# Editing a nanobody against an LprI family protein

The target is a lysozyme inhibitor LprI family protein from Aggregatibacter aphrophilus, possibly a single domain of it.

Target sequence: MIKYFEKYKVELNKSFKELVKVDENKLVIDSFKKSQILWNKFIIEDCKFMNSPMSLTQGEGYIIVYYECLEGHYNTRIKQINKMVDYIK

Starting nanobody, numbered sequentially along the chain: DVQLVESGGGLVNPGGSLRLSCAASGRTDIIFAVGWFRQAPGKEREFVVAILFDGTTRDAVSLEGRFTISRDNAKNTVYLQINSLRPEDTAVYYCASALVVVGDGPIRPSDIDYWGQGTLVTVSS

In silico complex, binder last:
Amino acid sequence: MIKYFEKYKVELNKSFKELVKVDENKLVIDSFKKSQILWNKFIIEDCKFMNSPMSLTQGEGYIIVYYECLEGHYNTRIKQINKMVDYIK
Amino acid sequence: DVQLVESGGGLVNPGGSLRLSCAASGRTDIIFAVGWFRQAPGKEREFVVAILFDGTTRDAVSLEGRFTISRDNAKNTVYLQINSLRPEDTAVYYCASALVVVGDGPIRPSDIDYWGQGTLVTVSS
């Protein structure tokens, strides 16, 4: 559970570092950072919403569903960023 | 790519206050979050406080609001105001920056991309 979160965070960090290497344009970097702030806030609230029926149980089921939701978002975001990096290269 | 230099550490009396500074240079445009960690003798580095690109802050709950972060963008400098100092606040304080922050939890040492050299704060007992 927590190990999947760590894996995706590491991969996202790697993808961002690649973007920084291939594009030193400050406007692109600032735009990415704004996008990342909003994306992070969105996935947290989205996964809270998607997990709302389970929140009534207050148990491990809630935790698993919530983190599985985040994991899906992380995986999608990594693919999006990697496509951008490949396009710029 | 990013260099962080802390200053402002020293010896203080219990109940006193101290302001630490962290000057950033190099590729400061890539920094997503800047914050402070501390390491007491024999302990692991622990998160204190951070400020994100959009100005939002994250605090370690256990520190009871005694630690306040602020930023001067014109100087590329981040400040840590430490109030009501206690002997257990004695530690090396590190400025730290991260290129990516995900989730709403505390920032961990493994999340940090660039570290400063640290500045020692000693609170007399």

Every structure and binding outcome here is a computed prediction, not a measurement.

## The binder's CDR2 and CDR1, and the end of CDR3

Round 1. Should the pair p.Phe53Met and p.Asp54Trp be avoided?

Result: Yes, predicted binding drops sharply against the starting design, which remains the incumbent, or best design so far.

In the binder's CDR2, Phe53 rests against target Lys33, while Asp54 touches target Ile37 and forms a salt bridge with Lys41. The variant has no reliable docked position. Losing the charge is a plausible cause, but the two edits cannot be separated.

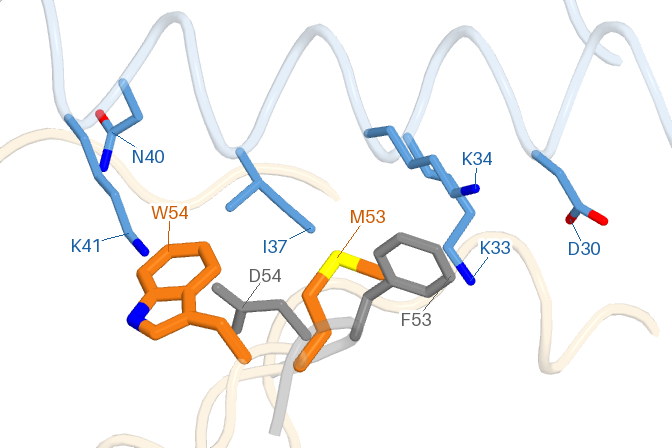
Binder edits p.Phe53Met and p.Asp54Trp near target Lys33, Ile37 and Lys41, with old side chains gray, new ones orange and target residues blue. These views use one predicted model apiece and draw its polar contacts as dashes; some don't hold up in repeat predictions, and the text doesn't count them.

Round 2. Does the variant with p.Arg27Gln and p.Asp111Gln bind the target more tightly than the incumbent?

Result: Yes, it is predicted to bind far more tightly, and it becomes the incumbent.

Position 27, in CDR1, only grazes the target with either side chain. In CDR3, Asp111 gives up a salt bridge to target Lys9, but Gln111 lies against that lysine and makes a backbone hydrogen bond with it. Binder Ile30 and Phe32 both gain contact with target Phe16, while binder Leu99 loses it. Better nonpolar packing may contribute, though neither edit can take the credit alone.

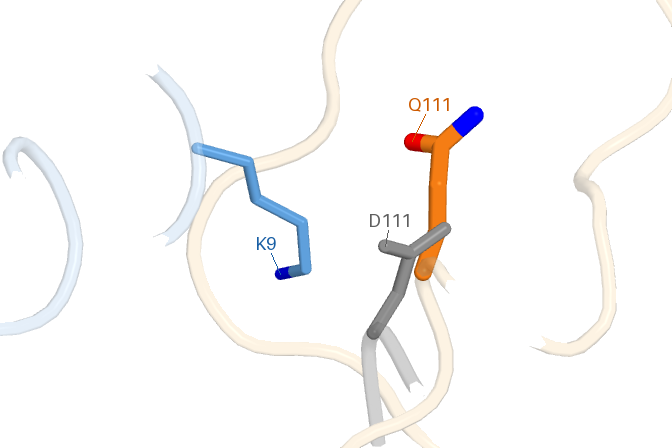
Binder edit p.Asp111Gln beside target Lys9.

Round 3. Were the binder to carry p.Arg108Lys and p.Ser110Asp, how would it fare relative to the incumbent?

Result: Likely far worse, so both edits are dropped.

In CDR3, Arg108 brushes target Ile2 and Ser110 hydrogen-bonds to target Glu6. The variant cannot be placed with confidence. Aspartate would set a negative charge beside that glutamate, a likely source of repulsion, although the lysine may also matter.

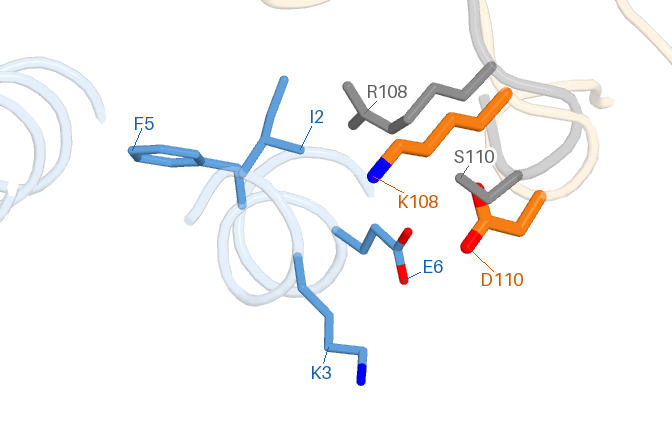
Binder edits p.Arg108Lys and p.Ser110Asp near target Ile2 and Glu6.

## Around target Leu12, Asn13 and Phe16

Round 4. Does the p.Val100Thr variant show enhanced affinity over the incumbent?

Result: No, predicted affinity is greatly diminished, and valine stays.

The binder's Val100, in CDR3, sits against target Leu12 and makes backbone hydrogen bonds with Lys9 and Asn13. Threonine adds hydrogen bonding and reaches target Phe16. Elsewhere, however, binder Phe32 loses touch with the target's Phe16 and Phe32, and binder Asp54 loses its salt bridge. A hydroxyl in this partly greasy spot may shift the whole fit, so extra local contacts need not mean a better design.

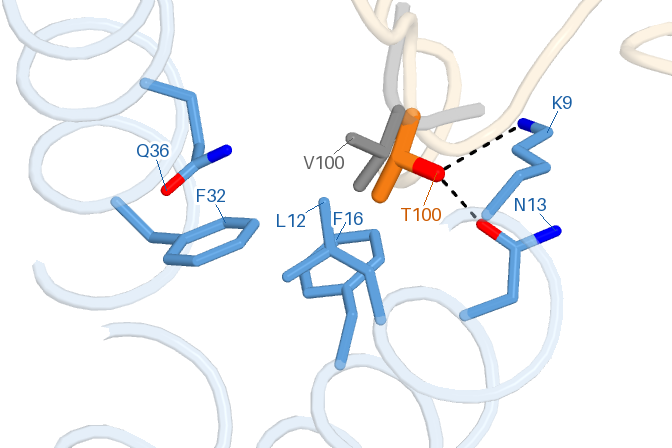
Binder edit p.Val100Thr among target Lys9, Leu12, Asn13 and Phe16.

Round 5. Would p.Asp54Glu with p.Leu99Phe tighten or loosen the grip on the target?

Result: Loosen it greatly, by the prediction, and neither edit is kept.

Binder Asp54 pairs with target Lys41, and Leu99 in CDR3 nestles against target Asn13 and Lys17. Each replacement keeps the general chemistry but is larger, and no dependable complex emerges. Either the longer acid or the bulkier ring could be a poor fit.

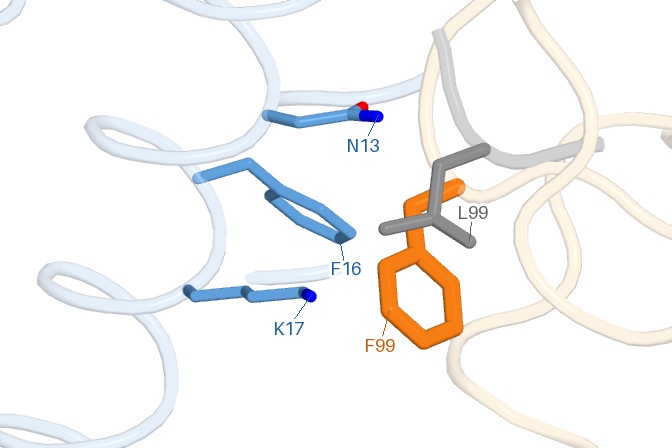
Binder edit p.Leu99Phe near target Asn13, Phe16 and Lys17.

## CDR3 along target Phe5, Glu6 and Lys9

Round 6. Should p.Gln111Trp be avoided?

Result: No, it boosts predicted binding, and this variant takes over as the incumbent.

Tryptophan keeps the glutamine's backbone hydrogen bond with target Lys9, and adds packing against Phe5 and a hydrogen bond to Glu6. Its broad ring and NH donor seem well suited to a surface where an aromatic residue adjoins an acid. Binder Val100 also gains contact with target Phe16, while binder Phe53 leaves target Asp30.

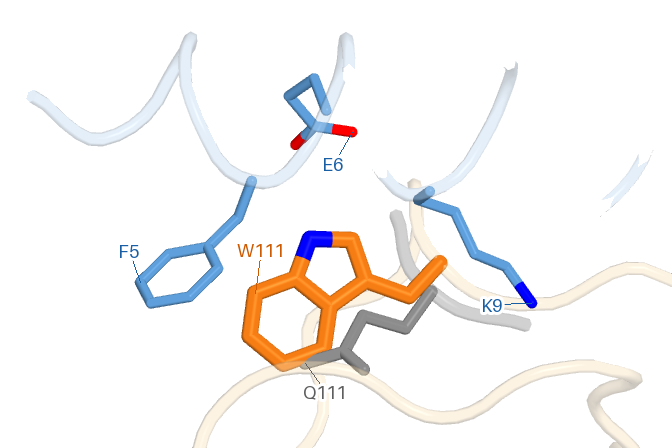
Binder edit p.Gln111Trp beside target Phe5, Glu6 and Lys9.

Round 7. Does the variant with p.Gly103Leu and p.Asp113Tyr bind the target more tightly than the incumbent?

Result: No, modelled binding is far weaker, and the incumbent stands.

In CDR3, Gly103 makes a backbone hydrogen bond with target Asn40, while Asp113 forms a salt bridge with target Lys9 and a hydrogen bond with Asn13. The variant's placement is too uncertain to read. Leucine may crowd a close backbone approach, and tyrosine removes the charge, so either could be responsible.

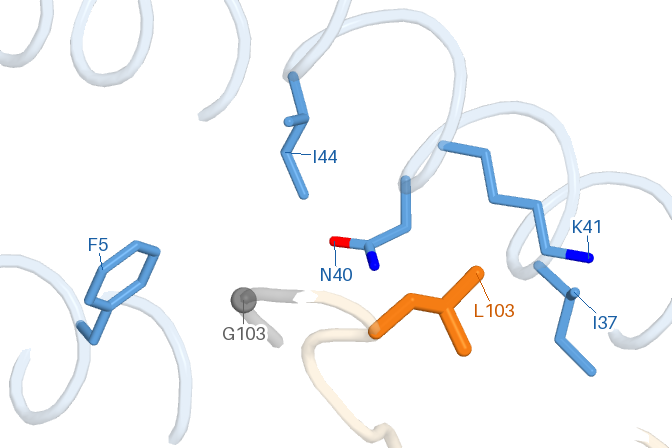
Binder edit p.Gly103Leu, with the variant laid onto the earlier design's pose, near target Ile37, Asn40, Lys41 and Ile44.

Round 8. Were the binder to carry p.Ser110Thr, how would it fare relative to the incumbent?

Result: Likely on par, so serine is retained.

Threonine preserves the serine's hydrogen bond to target Glu6, and binder Trp111 picks up some packing against the same glutamate. The small hydroxyl side chain appears to be what counts, with the added methyl group making little difference.

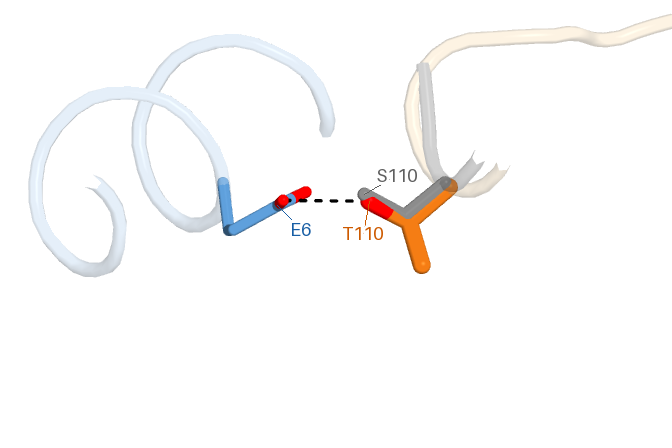
Binder edit p.Ser110Thr beside target Glu6.

## The CDR3 site near target Tyr74

Round 9. Does the p.Val102Gly variant show enhanced affinity over the incumbent?

Result: No, computed affinity is much diminished, and the edit is discarded.

Binder Val102 tucks against target Phe5, Lys9 and Tyr74. With glycine, the model finds no convincing way to dock. Removing the side chain probably empties a nonpolar niche and may make the loop floppier.

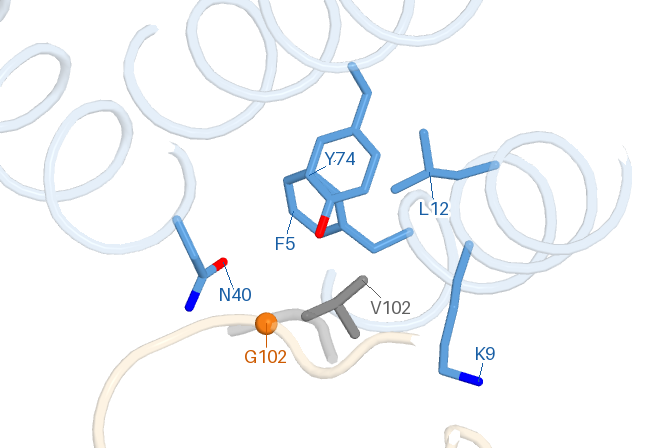
Binder edit p.Val102Gly among target Phe5, Lys9, Leu12 and Tyr74.

Round 10. Would p.Val102Trp tighten or loosen the grip on the target?

Result: Loosen it considerably, the model predicts, so Val102 remains.

Tryptophan offers more nonpolar surface to target Phe5, Lys9 and Tyr74, yet it too leaves the binding position unresolved. Together with the glycine result, this suggests a niche that needs filling but has room only for a compact side chain.

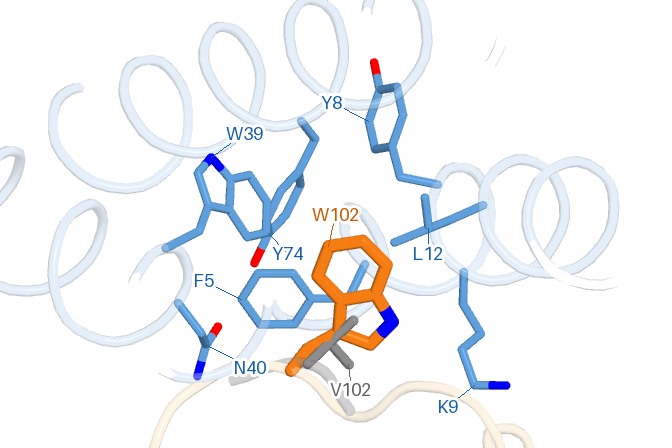
Binder edit p.Val102Trp among target Phe5, Tyr8, Lys9, Trp39 and Tyr74.

## Around target Lys41 and Leu12

Round 11. Should the pair p.Asp54Tyr and p.Val100Asn be avoided?

Result: Yes, predicted binding falls steeply, and neither edit goes forward.

Tyrosine removes the charge that binder Asp54 offers target Lys41. Asparagine puts a polar amide where binder Val100 meets target Leu12 and Phe16, echoing the threonine of round 4. No trustworthy complex results, and the blame cannot be divided.

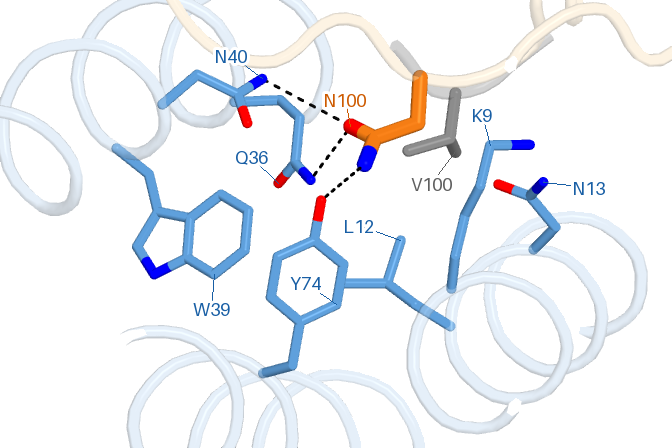
Binder edit p.Val100Asn near target Lys9, Leu12, Asn13 and Gln36.

Round 12. Does the p.Asp54Ser variant bind the target more tightly than the incumbent?

Result: No, binding is expected to be far weaker, and aspartate stays.

This round isolates binder position 54. Serine cannot form the salt bridge to target Lys41 and offers less surface to Ile37, and the docking becomes unreliable. Excess bulk cannot be the problem here, which points to the charge. Length may matter too, though glutamate appears only alongside another edit.

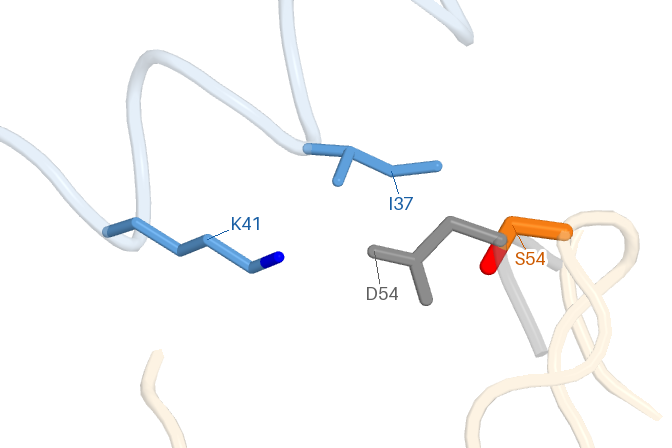
Binder edit p.Asp54Ser beside target Ile37 and Lys41.

## CDR3 along the target's N-terminal helix

Round 13. Were the binder to carry p.Ser110Tyr, how would it fare relative to the incumbent?

Result: Likely far worse, leaving the incumbent unchanged.

Tyrosine has a hydroxyl, as binder Ser110 does, but carries it at the far end of a ring. The model cannot settle on a complex. Since threonine is tolerated, the hydrogen bond to target Glu6 probably needs a donor close to the backbone.

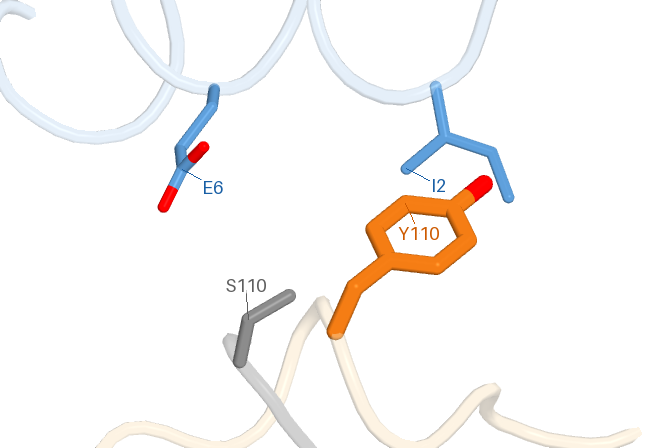
Binder edit p.Ser110Tyr near target Ile2 and Glu6.

Round 14. Does the variant with p.Arg108Glu and p.Trp111Asp show enhanced affinity over the incumbent?

Result: No, predicted affinity is sharply diminished, and both edits are set aside.

In the incumbent, Arg108 lies against target Ile2 and forms a salt bridge with Glu6, which also accepts a hydrogen bond from binder Trp111. The variant has no credible bound arrangement. Replacing both partners of a glutamate with acids plausibly turns attraction into repulsion.

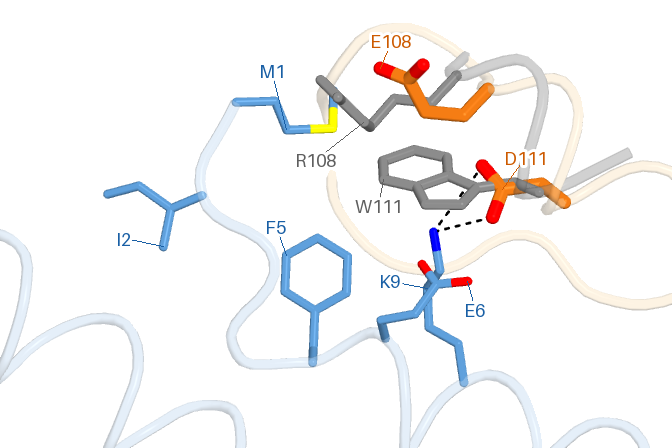
Binder edits p.Arg108Glu and p.Trp111Asp near target Ile2, Phe5, Glu6 and Lys9.

## From the edge of CDR2 to the two ends of CDR3

Round 15. Would p.Thr56Ser with p.Leu99Pro tighten or loosen the grip on the target?

Result: Loosen it a great deal, according to the model, so neither is adopted.

Thr56 in CDR2 only skims target Lys41, and serine makes no lasting contact. Pro99 meets the same target residues as leucine: Asn13, Phe16 and Lys17. Binder Asp113 even gains a salt bridge to target Lys17. However, binder Ile30 loses target Phe16, Val102 loses target Phe5, and Val100 loses its backbone hydrogen bond with target Lys9. Proline may reshape CDR3, though its effect is not isolated.

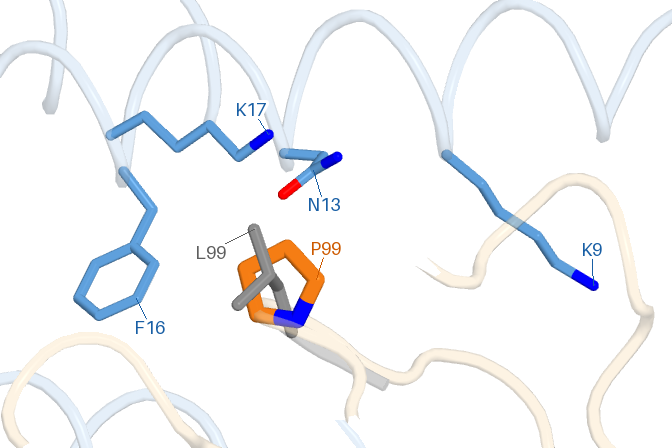
Binder edit p.Leu99Pro near target Lys9, Asn13, Phe16 and Lys17.

Round 16. Should p.Trp111Asp on its own be avoided?

Result: Yes, predicted binding drops heavily, and tryptophan stays.

Aspartate removes the ring that covers target Phe5 and brings a negative charge near Glu6. The docking is again uncertain, so this edit alone could account for round 14. The starting design does dock with Asp111, paired with target Lys9, so these contacts do not fully explain the loss of a clear position.

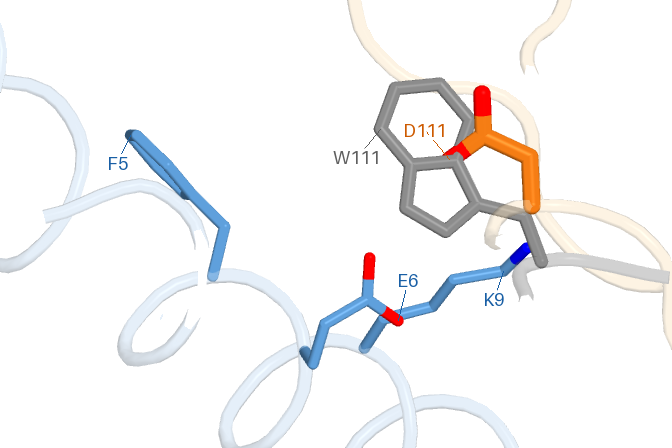
Binder edit p.Trp111Asp beside target Phe5, Glu6 and Lys9.

## What this target wants from a binder

The best design is the incumbent from round 6, which differs from the start by p.Arg27Gln and p.Asp111Trp. It is predicted to bind far better than the start, with moderate confidence in its modelled interface.

Final nanobody: DVQLVESGGGLVNPGGSLRLSCAASGQTDIIFAVGWFRQAPGKEREFVVAILFDGTTRDAVSLEGRFTISRDNAKNTVYLQINSLRPEDTAVYYCASALVVVGDGPIRPSWIDYWGQGTLVTVSS

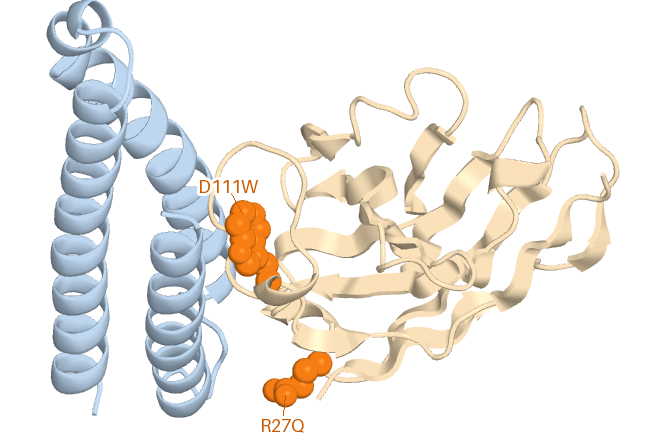
The whole final complex, with the target pale blue, the binder pale orange and the side chains that differ from the start shown as orange spheres.

The predictions favor a nonpolar center, with binder Ile30, Phe32, Leu99 and Val100 gathered around target Phe16, and a compact Val102 against target Phe5 and Tyr74. Near target Glu6, they favor tryptophan at binder position 111 and serine or threonine at 110. Binder Asp54 is worth keeping opposite target Lys41. Binder Arg108, Asp113 and Gly103 also carry modelled contacts, to target Glu6, Lys9 and Asn40 respectively, though they are changed only in pairs and their individual value is less certain.

The predictions argue against acids near target Glu6, polar side chains at binder position 100, removing the charge at 54, bulk at 110, and either a gap or a large ring at 102.